Researcher: The target is a Holliday junction resolvase from Gammaproteobacteria, or possibly one domain of it: MGAKSRRKGAGAEREFAAVLFDWLGVRLTRNLAQSRAGGHDLVVDDEGPAAEALGRFAIEVKRHARVTHANLKDWWRQAGEQARRCGKVPALAYRADRQPWQVLIPLAEIHSHLPAGDSLDYCAVLSVEGFAAVIREIHIN

The starting design is a 76-residue minibinder: MKREPFVARSEEELLRAVDRFLAEHAKAMEPKDRRKVVQAYNKIAEASRRGGLPEPVVVKIRVGGEEQVLRFEVRR

A model of the two together, with the target as the first chain:
């Protein structure tokens, strides 16, 4: 159970990183040095303005057969807690079977005057293409 | 072959033009061609940080089965 779970998680992170690379041109790799127990933190392994903008986010990746609202609520809380511990902005990338990747970010990242918080009620849900566009816009401003 | 000039007054305006092109045509490009446009964007963004784009960026891609040469240039 644990070994299969870790393999599925690592595969999901690699899959998401590959899709994001297609839209953003910034490489993400797993930070094995910081996550010895799991090795499941994605870090930016690239340079430039887009890489710096992406690096402001702590990205949590979840790949399940099905994704429920209860799953998203729990995962978003977890992503928020993890991001706060490292001083970053949370992002939750998730995918269900037969569905495309989606990315949750705080609504405040779309416009800084919008409320921020851990609640799903104050999130934007984006495609990977949309998330990449937000990242590119961040470094312009 | 189609030639598409993109001339802007600043790097910021040029980056926004590249973004609009990508949003409008991404579905009509193969991933390899889409990546070329993304790479052009990143090159322009890096150049902007280093004092501006010194020369035009030229990208050869296929959009909707038609080859296009995109030229991104800043003229103040």
């Amino acid at each position: 159970m644990g070994a299969k779970s870790r393999r599925k998680g690592a595969g999901a992170e690699r899959e998401f990183a590959a899709v994001l690379f297609d839209w953003l041109g910034v490489r993400l790799t797993r930070n094995l040095a910081q996550s010895r127990a799991g090795g499941h933190d994605l870090v930016v392994d690239d340079e430039g303005p887009a890489a710096e903008a992406l690096g402001r986010f702590a990205i949590e990746v979840k790949r399940h057969a099905r994704v429920t609202h209860a799953n998203l609520k729990d995962w978003w809380r977890q992503a928020g807690e993890q991001a706060r511990r490292c001083g970053k902005v949370p992002a939750l990338a998730y995918r269900a079977d037969r569905q495309p990747w989606q990315v949750l970010i705080p609504l405040a990242e779309i416009h800084s005057h919008l409320p921020a918080g851990d609640s799903l009620d104050y999130c934007a849900v984006l495609s990977v293409e949309g998330f990449a566009a937000v990242i590119r816009e961040i470094h312009i401003n | 072959m189609k030639r598409e000039p993109f001339v802007a007054r600043s790097e910021e305006e040029l980056l926004r033009a590249v973004d609009r092109f990508l949003a409008e045509h991404a579905k009509a490009m193969e991933p390899k061609d889409r990546r070329k446009v993304v790479q052009a964007y990143n090159k322009i963004a890096e150049a902007s940080r280093r004092g501006g784009l010194p020369e035009p960026v030229v990208v050869k891609i296929r959009v909707g089965g038609e080859e296009q040469v995109l030229r991104f240039e800043v003229r103040r």

How does it sit?

Modeller: Two helices form its binding face. On the first, Glu12, Leu15 and Arg16 gather around the target's Ile140, while Arg16, Asp19 and Lys27 form salt bridges with the target's Glu137, Arg136 and Glu129, respectively. The second runs from the target's Phe21–Leu24 stretch, past its Arg136 and His139, to its Pro49 and Glu52. All structures and changes in binding here are computed, and none is measured.

Researcher: Would p.Val18Ala with p.Tyr41Leu tighten or loosen the binder's grip?

Modeller: Loosen it, the predictions say. Binder position 18 has no steady target contact either way. Tyr41 lies against the target's Arg136 and His139, hydrogen-bonding to the former's backbone and to the latter. Leucine keeps only the packing on Arg136. That loss is a plausible cause, though the two changes come together.

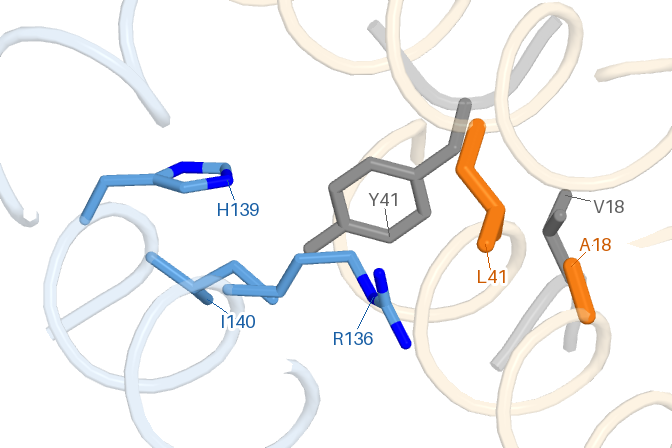
The site of p.Tyr41Leu and p.Val18Ala, with old side chains gray, new ones orange, and target Arg136, His139 and Ile140 blue. These views use one predicted model apiece and draw its polar contacts as dashes; the text counts only contacts that most of the models share.

Researcher: Does a mutant with p.Leu15Arg and p.Tyr41Leu gain or lose affinity against the incumbent, our best design so far?

Modeller: It loses a great deal of predicted affinity, and no reliable pose emerges. Besides giving up the tyrosine, it puts a charge where Leu15 meets the target's hydrophobic Ile140, which may compound the damage.

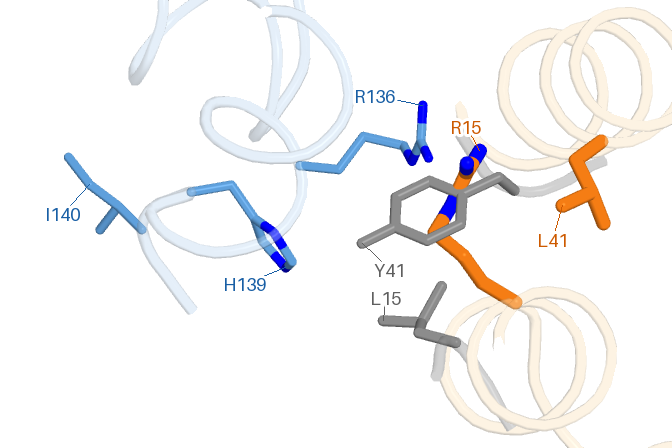
The site of p.Leu15Arg and p.Tyr41Leu, with target Arg136, His139 and Ile140.

Researcher: Would p.Asn42Glu help or hurt the interaction?

Modeller: Hurt it badly, as modelled, leaving the pose uncertain. The binder's Asn42 hydrogen-bonds to the backbone of target Leu24. Glutamate is longer, charged and unable to donate a hydrogen bond, so it probably cannot take over that role.

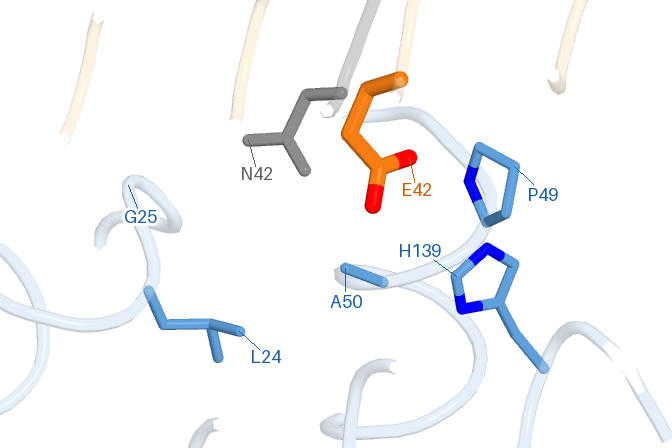
The change p.Asn42Glu, with target Leu24, Gly25 and Pro49.

Researcher: Would you expect p.Glu46Gln to loosen the hold?

Modeller: No, the expected hold is about the same. The binder's Glu46 rests on the target's Gly48 and Pro49, and glutamine only grazes them. Neither the charge nor that close fit seems to matter much.

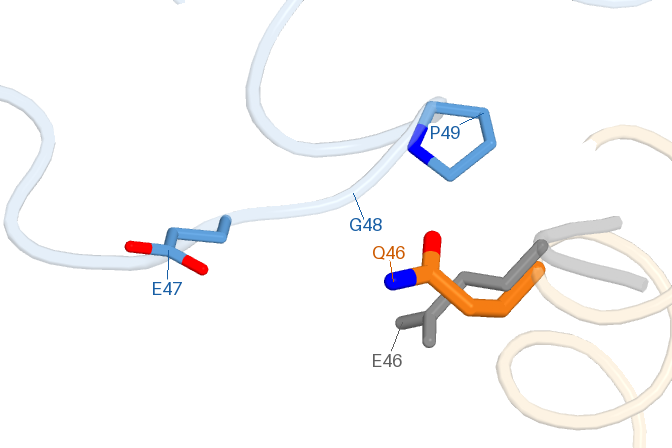
The change p.Glu46Gln, with target Glu47, Gly48 and Pro49.

Researcher: Does the p.Glu46Asp mutant hold on as well as the incumbent?

Modeller: Yes, about as well, by prediction. Aspartate keeps the charge but is shorter, and it too only brushes target Gly48 and Pro49. The position looks tolerant, so Glu46 stays with little at stake.

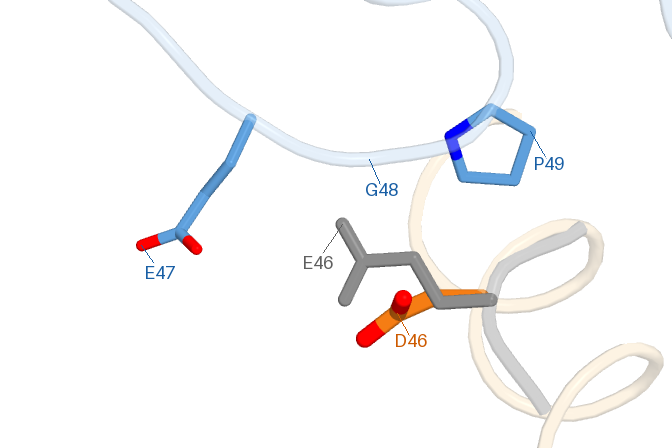
The change p.Glu46Asp, with target Glu47, Gly48 and Pro49.

Researcher: True or false: the p.Arg16Gly mutant and the incumbent bind about equally?

Modeller: False; the mutant is predicted to bind worse. Glycine loses both Arg16's salt bridge to target Glu137 and its packing against target Ile140. It also tends to destabilize helices, which may add to the cost.

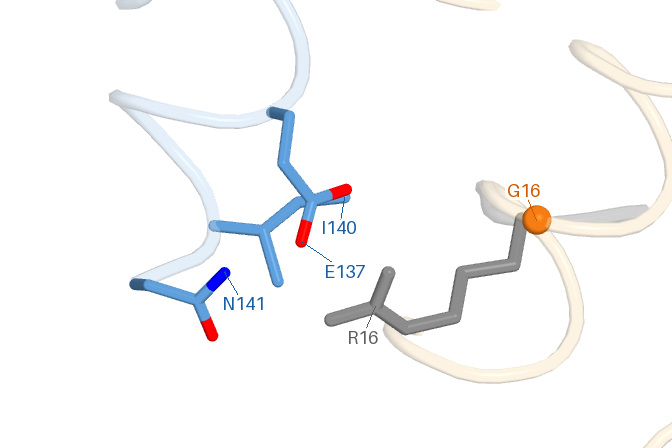
The change p.Arg16Gly, with target Glu137, Ile140 and Asn141.

Researcher: Does p.Val38Ile make the grip tighter or looser?

Modeller: Likely neither, going by the predictions. Both side chains nestle against the target's Trp23 and Leu24, although with isoleucine the binder's Arg35 stops packing against target Asp22. The extra carbon brings no evident gain, and valine stays.

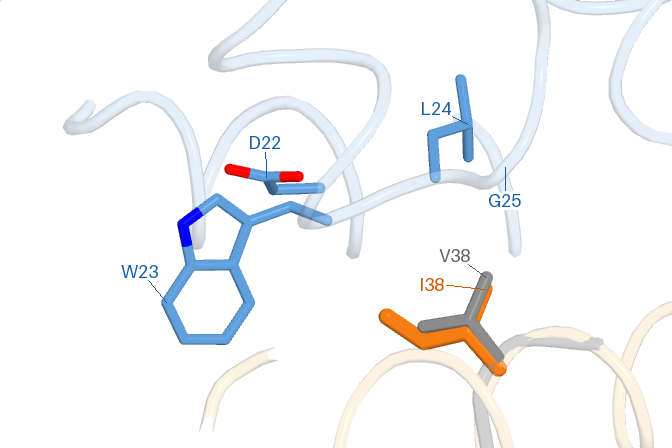
The change p.Val38Ile, with target Asp22, Trp23 and Leu24.

Researcher: Explain whether p.Asp19Thr gains or loses affinity.

Modeller: It gains predicted affinity and becomes the incumbent. The binder's Asp19 forms a salt bridge with target Arg136, but also sits near the like charge of target Glu137. Neutral threonine hydrogen-bonds to Arg136, so it plausibly keeps a useful link while shedding the repulsion. Elsewhere, the binder's Glu46 eases off target Pro49.

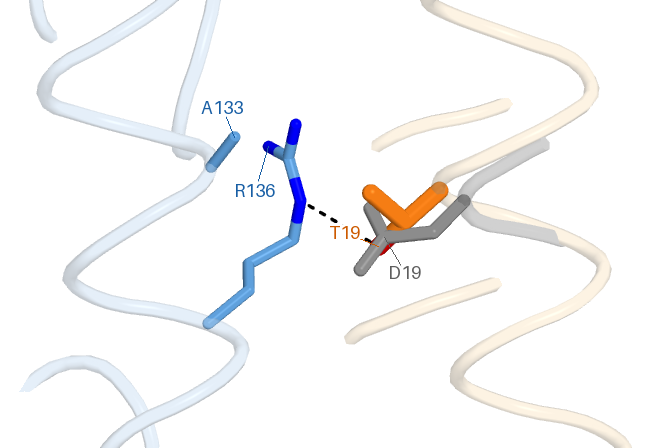
The change p.Asp19Thr, with target Ala133 and Arg136.

Researcher: Do p.Glu12Phe and p.Val38Ile together help or hurt?

Modeller: They hurt considerably in the predictions. Phe12 touches target Ile140, as the glutamate does. Ile38 still meets target Trp23 and Leu24, and the binder's Arg35 again loses its packing with target Asp22. Since p.Val38Ile alone is neutral in the starting design, suspicion falls on the phenylalanine, but the contacts don't explain so large a drop.

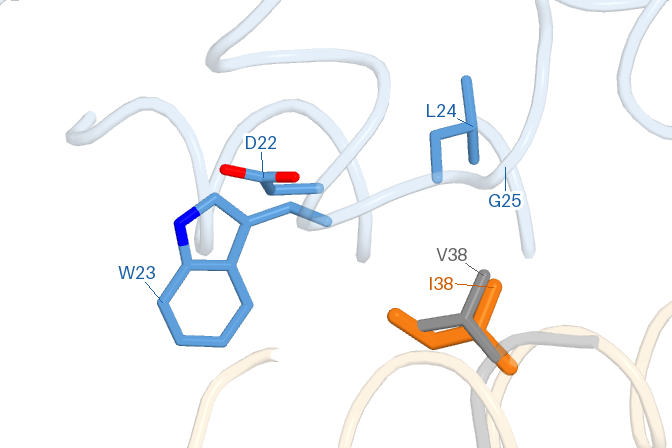
The change p.Val38Ile, with target Asp22, Trp23 and Leu24.

Researcher: Should I expect p.Ala23Met with p.Arg34Tyr to loosen the hold?

Modeller: Yes, the computed hold is much weaker, with no trustworthy pose. In the incumbent, Ala23 only skims target Glu129, and Arg34 lies against target Trp23. Methionine adds bulk and tyrosine replaces a flexible, charged chain with a rigid ring. Either could disturb the fit, and this mutant cannot separate them.

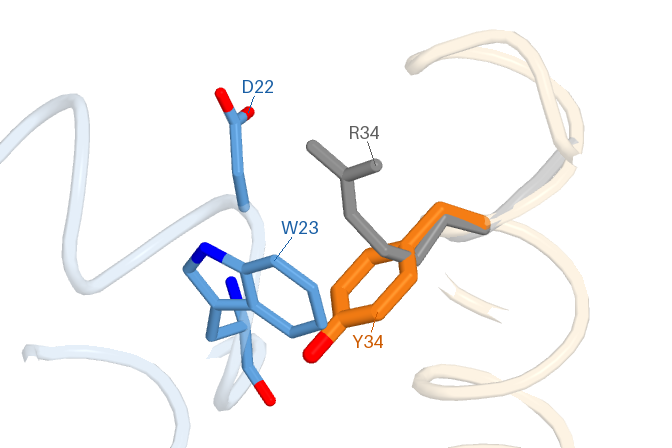
The change p.Arg34Tyr, with the mutant laid onto the earlier design's pose beside target Asp22 and Trp23.

Researcher: With p.Ala45Leu and p.Glu46Gln, does the binder hold on as well as before?

Modeller: No, it is predicted to hold far less well, and its placement becomes doubtful. The binder's small Ala45 sits against target Pro49, while Glu46 only skirts that area. Glutamine alone is tolerated in the starting design, so crowding by leucine is the likelier cause, though it is not tested alone.

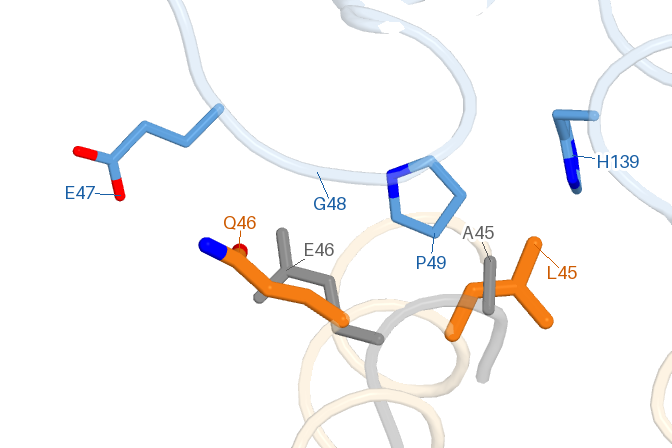
The changes p.Ala45Leu and p.Glu46Gln, with target Glu47, Gly48, Pro49 and His139.

Researcher: I claim that the p.Arg16Leu mutant and the incumbent bind about equally. True or false?

Modeller: False; its modelled binding is far worse. In this incumbent, Arg16 pairs with target Glu137, leans on Ile140 and also hydrogen-bonds to Asn141. Leucine retains only the Ile140 contact, which suggests that hydrophobic packing cannot replace the polar links.

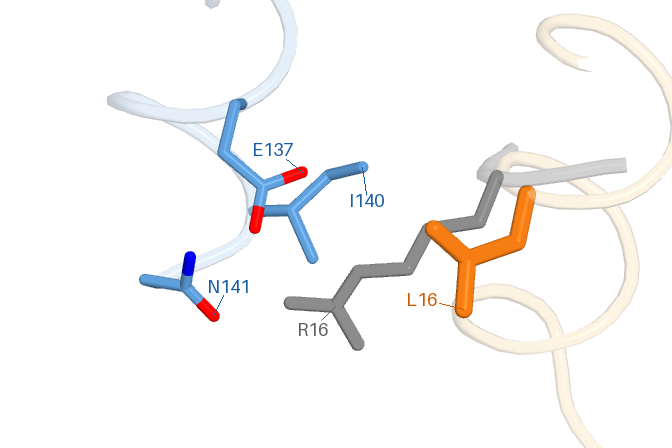
The change p.Arg16Leu, with target Glu137, Ile140 and Asn141.

Researcher: Would p.Arg16Met tighten or loosen the grip?

Modeller: Loosen it sharply, by prediction. Methionine is long and flexible like arginine, yet makes no lasting target contact. Glycine, leucine and methionine all lack the positive tip that meets target Glu137, and all fare worse, so that tip probably matters.

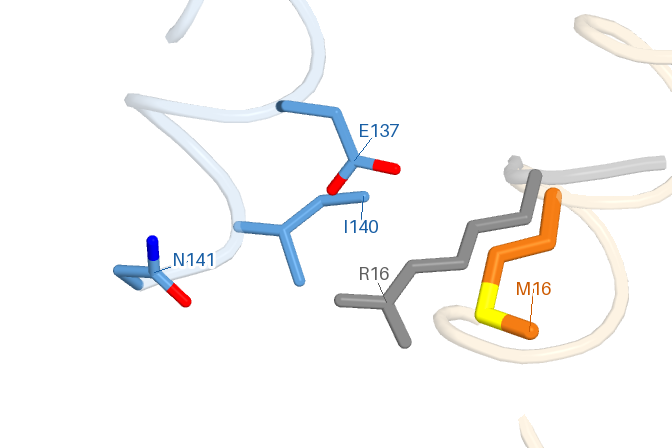
The change p.Arg16Met, with target Glu137, Ile140 and Asn141.

Researcher: Is affinity gained or lost with p.Tyr41Phe?

Modeller: Much of the predicted affinity is lost. The ring still lies against target Arg136 and His139 and now touches Ile140, but the hydrogen bonds to His139 and the Arg136 backbone vanish. Only a hydroxyl separates these side chains, so its bonds appear central to the interface.

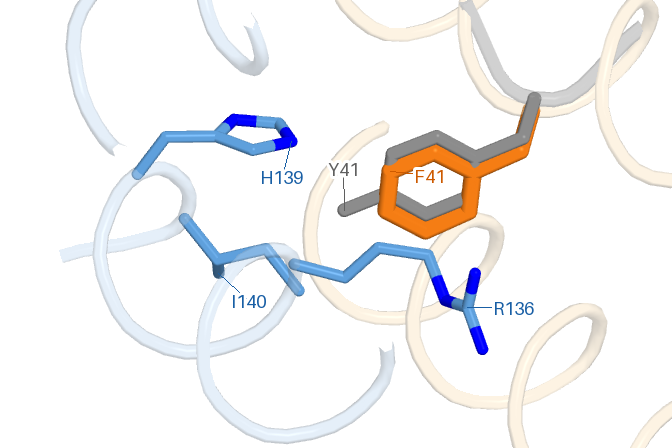
The change p.Tyr41Phe, with target Arg136, His139 and Ile140.

Researcher: Would p.Lys27Arg with p.Pro31Val help or hurt?

Modeller: Help, according to the predictions, and both pass into the new incumbent. Lys27's original salt bridge is no longer steady in the Thr19 design, and arginine makes no steady contact here either. Val31 just brushes target Asp22, where proline has no lasting contact. So little contact doesn't explain the gain, and neither change can take the credit alone.

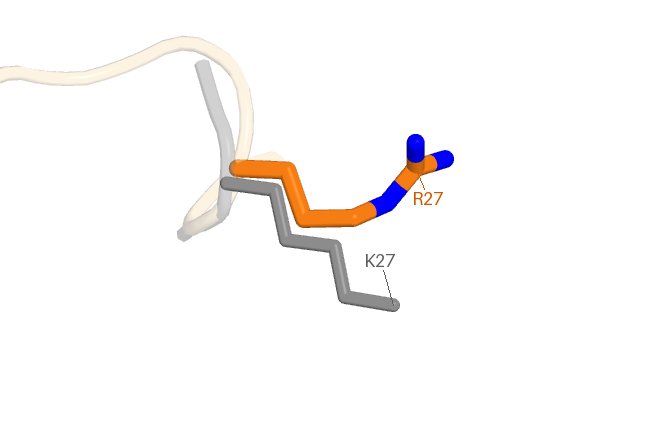
The change p.Lys27Arg, with no target residue close enough to be drawn.

Researcher: Would you expect p.Ala26Gly to loosen the hold?

Modeller: No, it tightens the predicted hold, and this mutant takes over as incumbent. The binder's Ala26 presses against target Trp23, whereas glycine hardly reaches it. Removing the methyl group may let neighbouring side chains settle around the tryptophan, but that is only an inference.

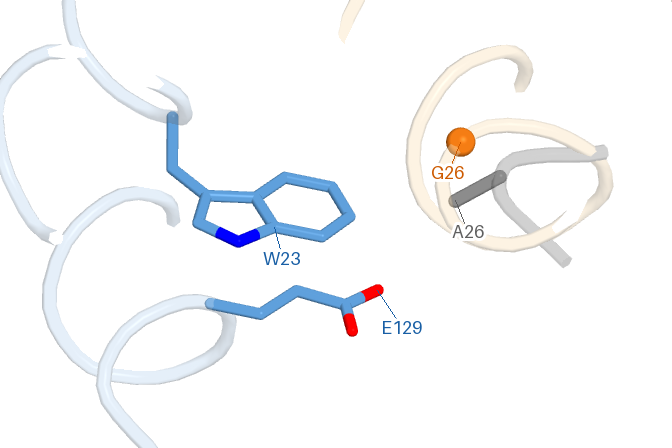
The change p.Ala26Gly, with target Trp23 and Glu129.

Researcher: Does a mutant with p.Tyr41Leu alone hold on as well as this incumbent?

Modeller: No, its computed hold is far weaker. Leucine keeps its packing on target Arg136 but loses the backbone hydrogen bond and all contact with His139. The binder's Arg16 also lets go of target Asn141, and a new contact between binder Leu22 and target Trp23 doesn't compensate. As with phenylalanine, the missing hydrogen bonds are the likely cause.

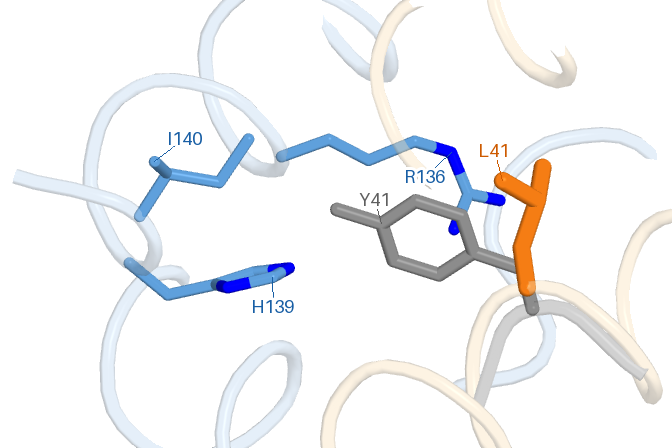
The change p.Tyr41Leu, with target Arg136, His139 and Ile140.

Researcher: Which design comes out best overall?

Modeller: The one carrying p.Asp19Thr, p.Ala26Gly, p.Lys27Arg and p.Pro31Val: MKREPFVARSEEELLRAVTRFLAEHGRAMEVKDRRKVVQAYNKIAEASRRGGLPEPVVVKIRVGGEEQVLRFEVRR

It is predicted to bind far better than the start, with a confidently modelled interface. In this complex, Arg27 lies against target Trp23 and forms a salt bridge with Glu129, while Val31 rests on target Asp22.

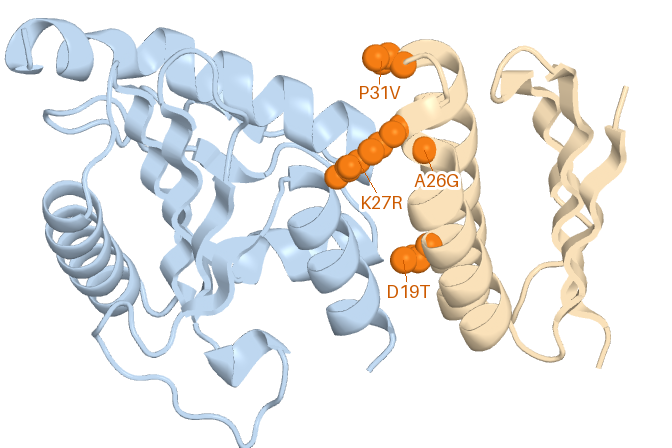
The final complex, with the target pale blue, the binder pale orange and side chains that differ from the start as orange spheres.

Researcher: So what does this target want from a binder?

Modeller: The predictions favor precise polar anchors: Tyr41 with its hydroxyl for target Arg136 and His139, Arg16 for target Glu137 and Asn141, and Asn42 for the backbone of target Leu24. Around them, the favored design has hydrophobic Leu15 against target Ile140, valine at 38 against target Trp23 and Leu24, and Arg35 and Arg49 paired with target Asp22 and Glu52.

They also favor neutral threonine over aspartate at binder position 19, glycine at 26, and Arg27 with Val31 as a pair. Position 46 accepts glutamine or aspartate, and 38 accepts isoleucine. They argue against replacing Arg16 or Tyr41 with nonpolar side chains, or putting glutamate at 42. Arginine at 15, tyrosine at 34 and bulkier residues at 12, 23 or 45 also look risky, though each appears only alongside another change.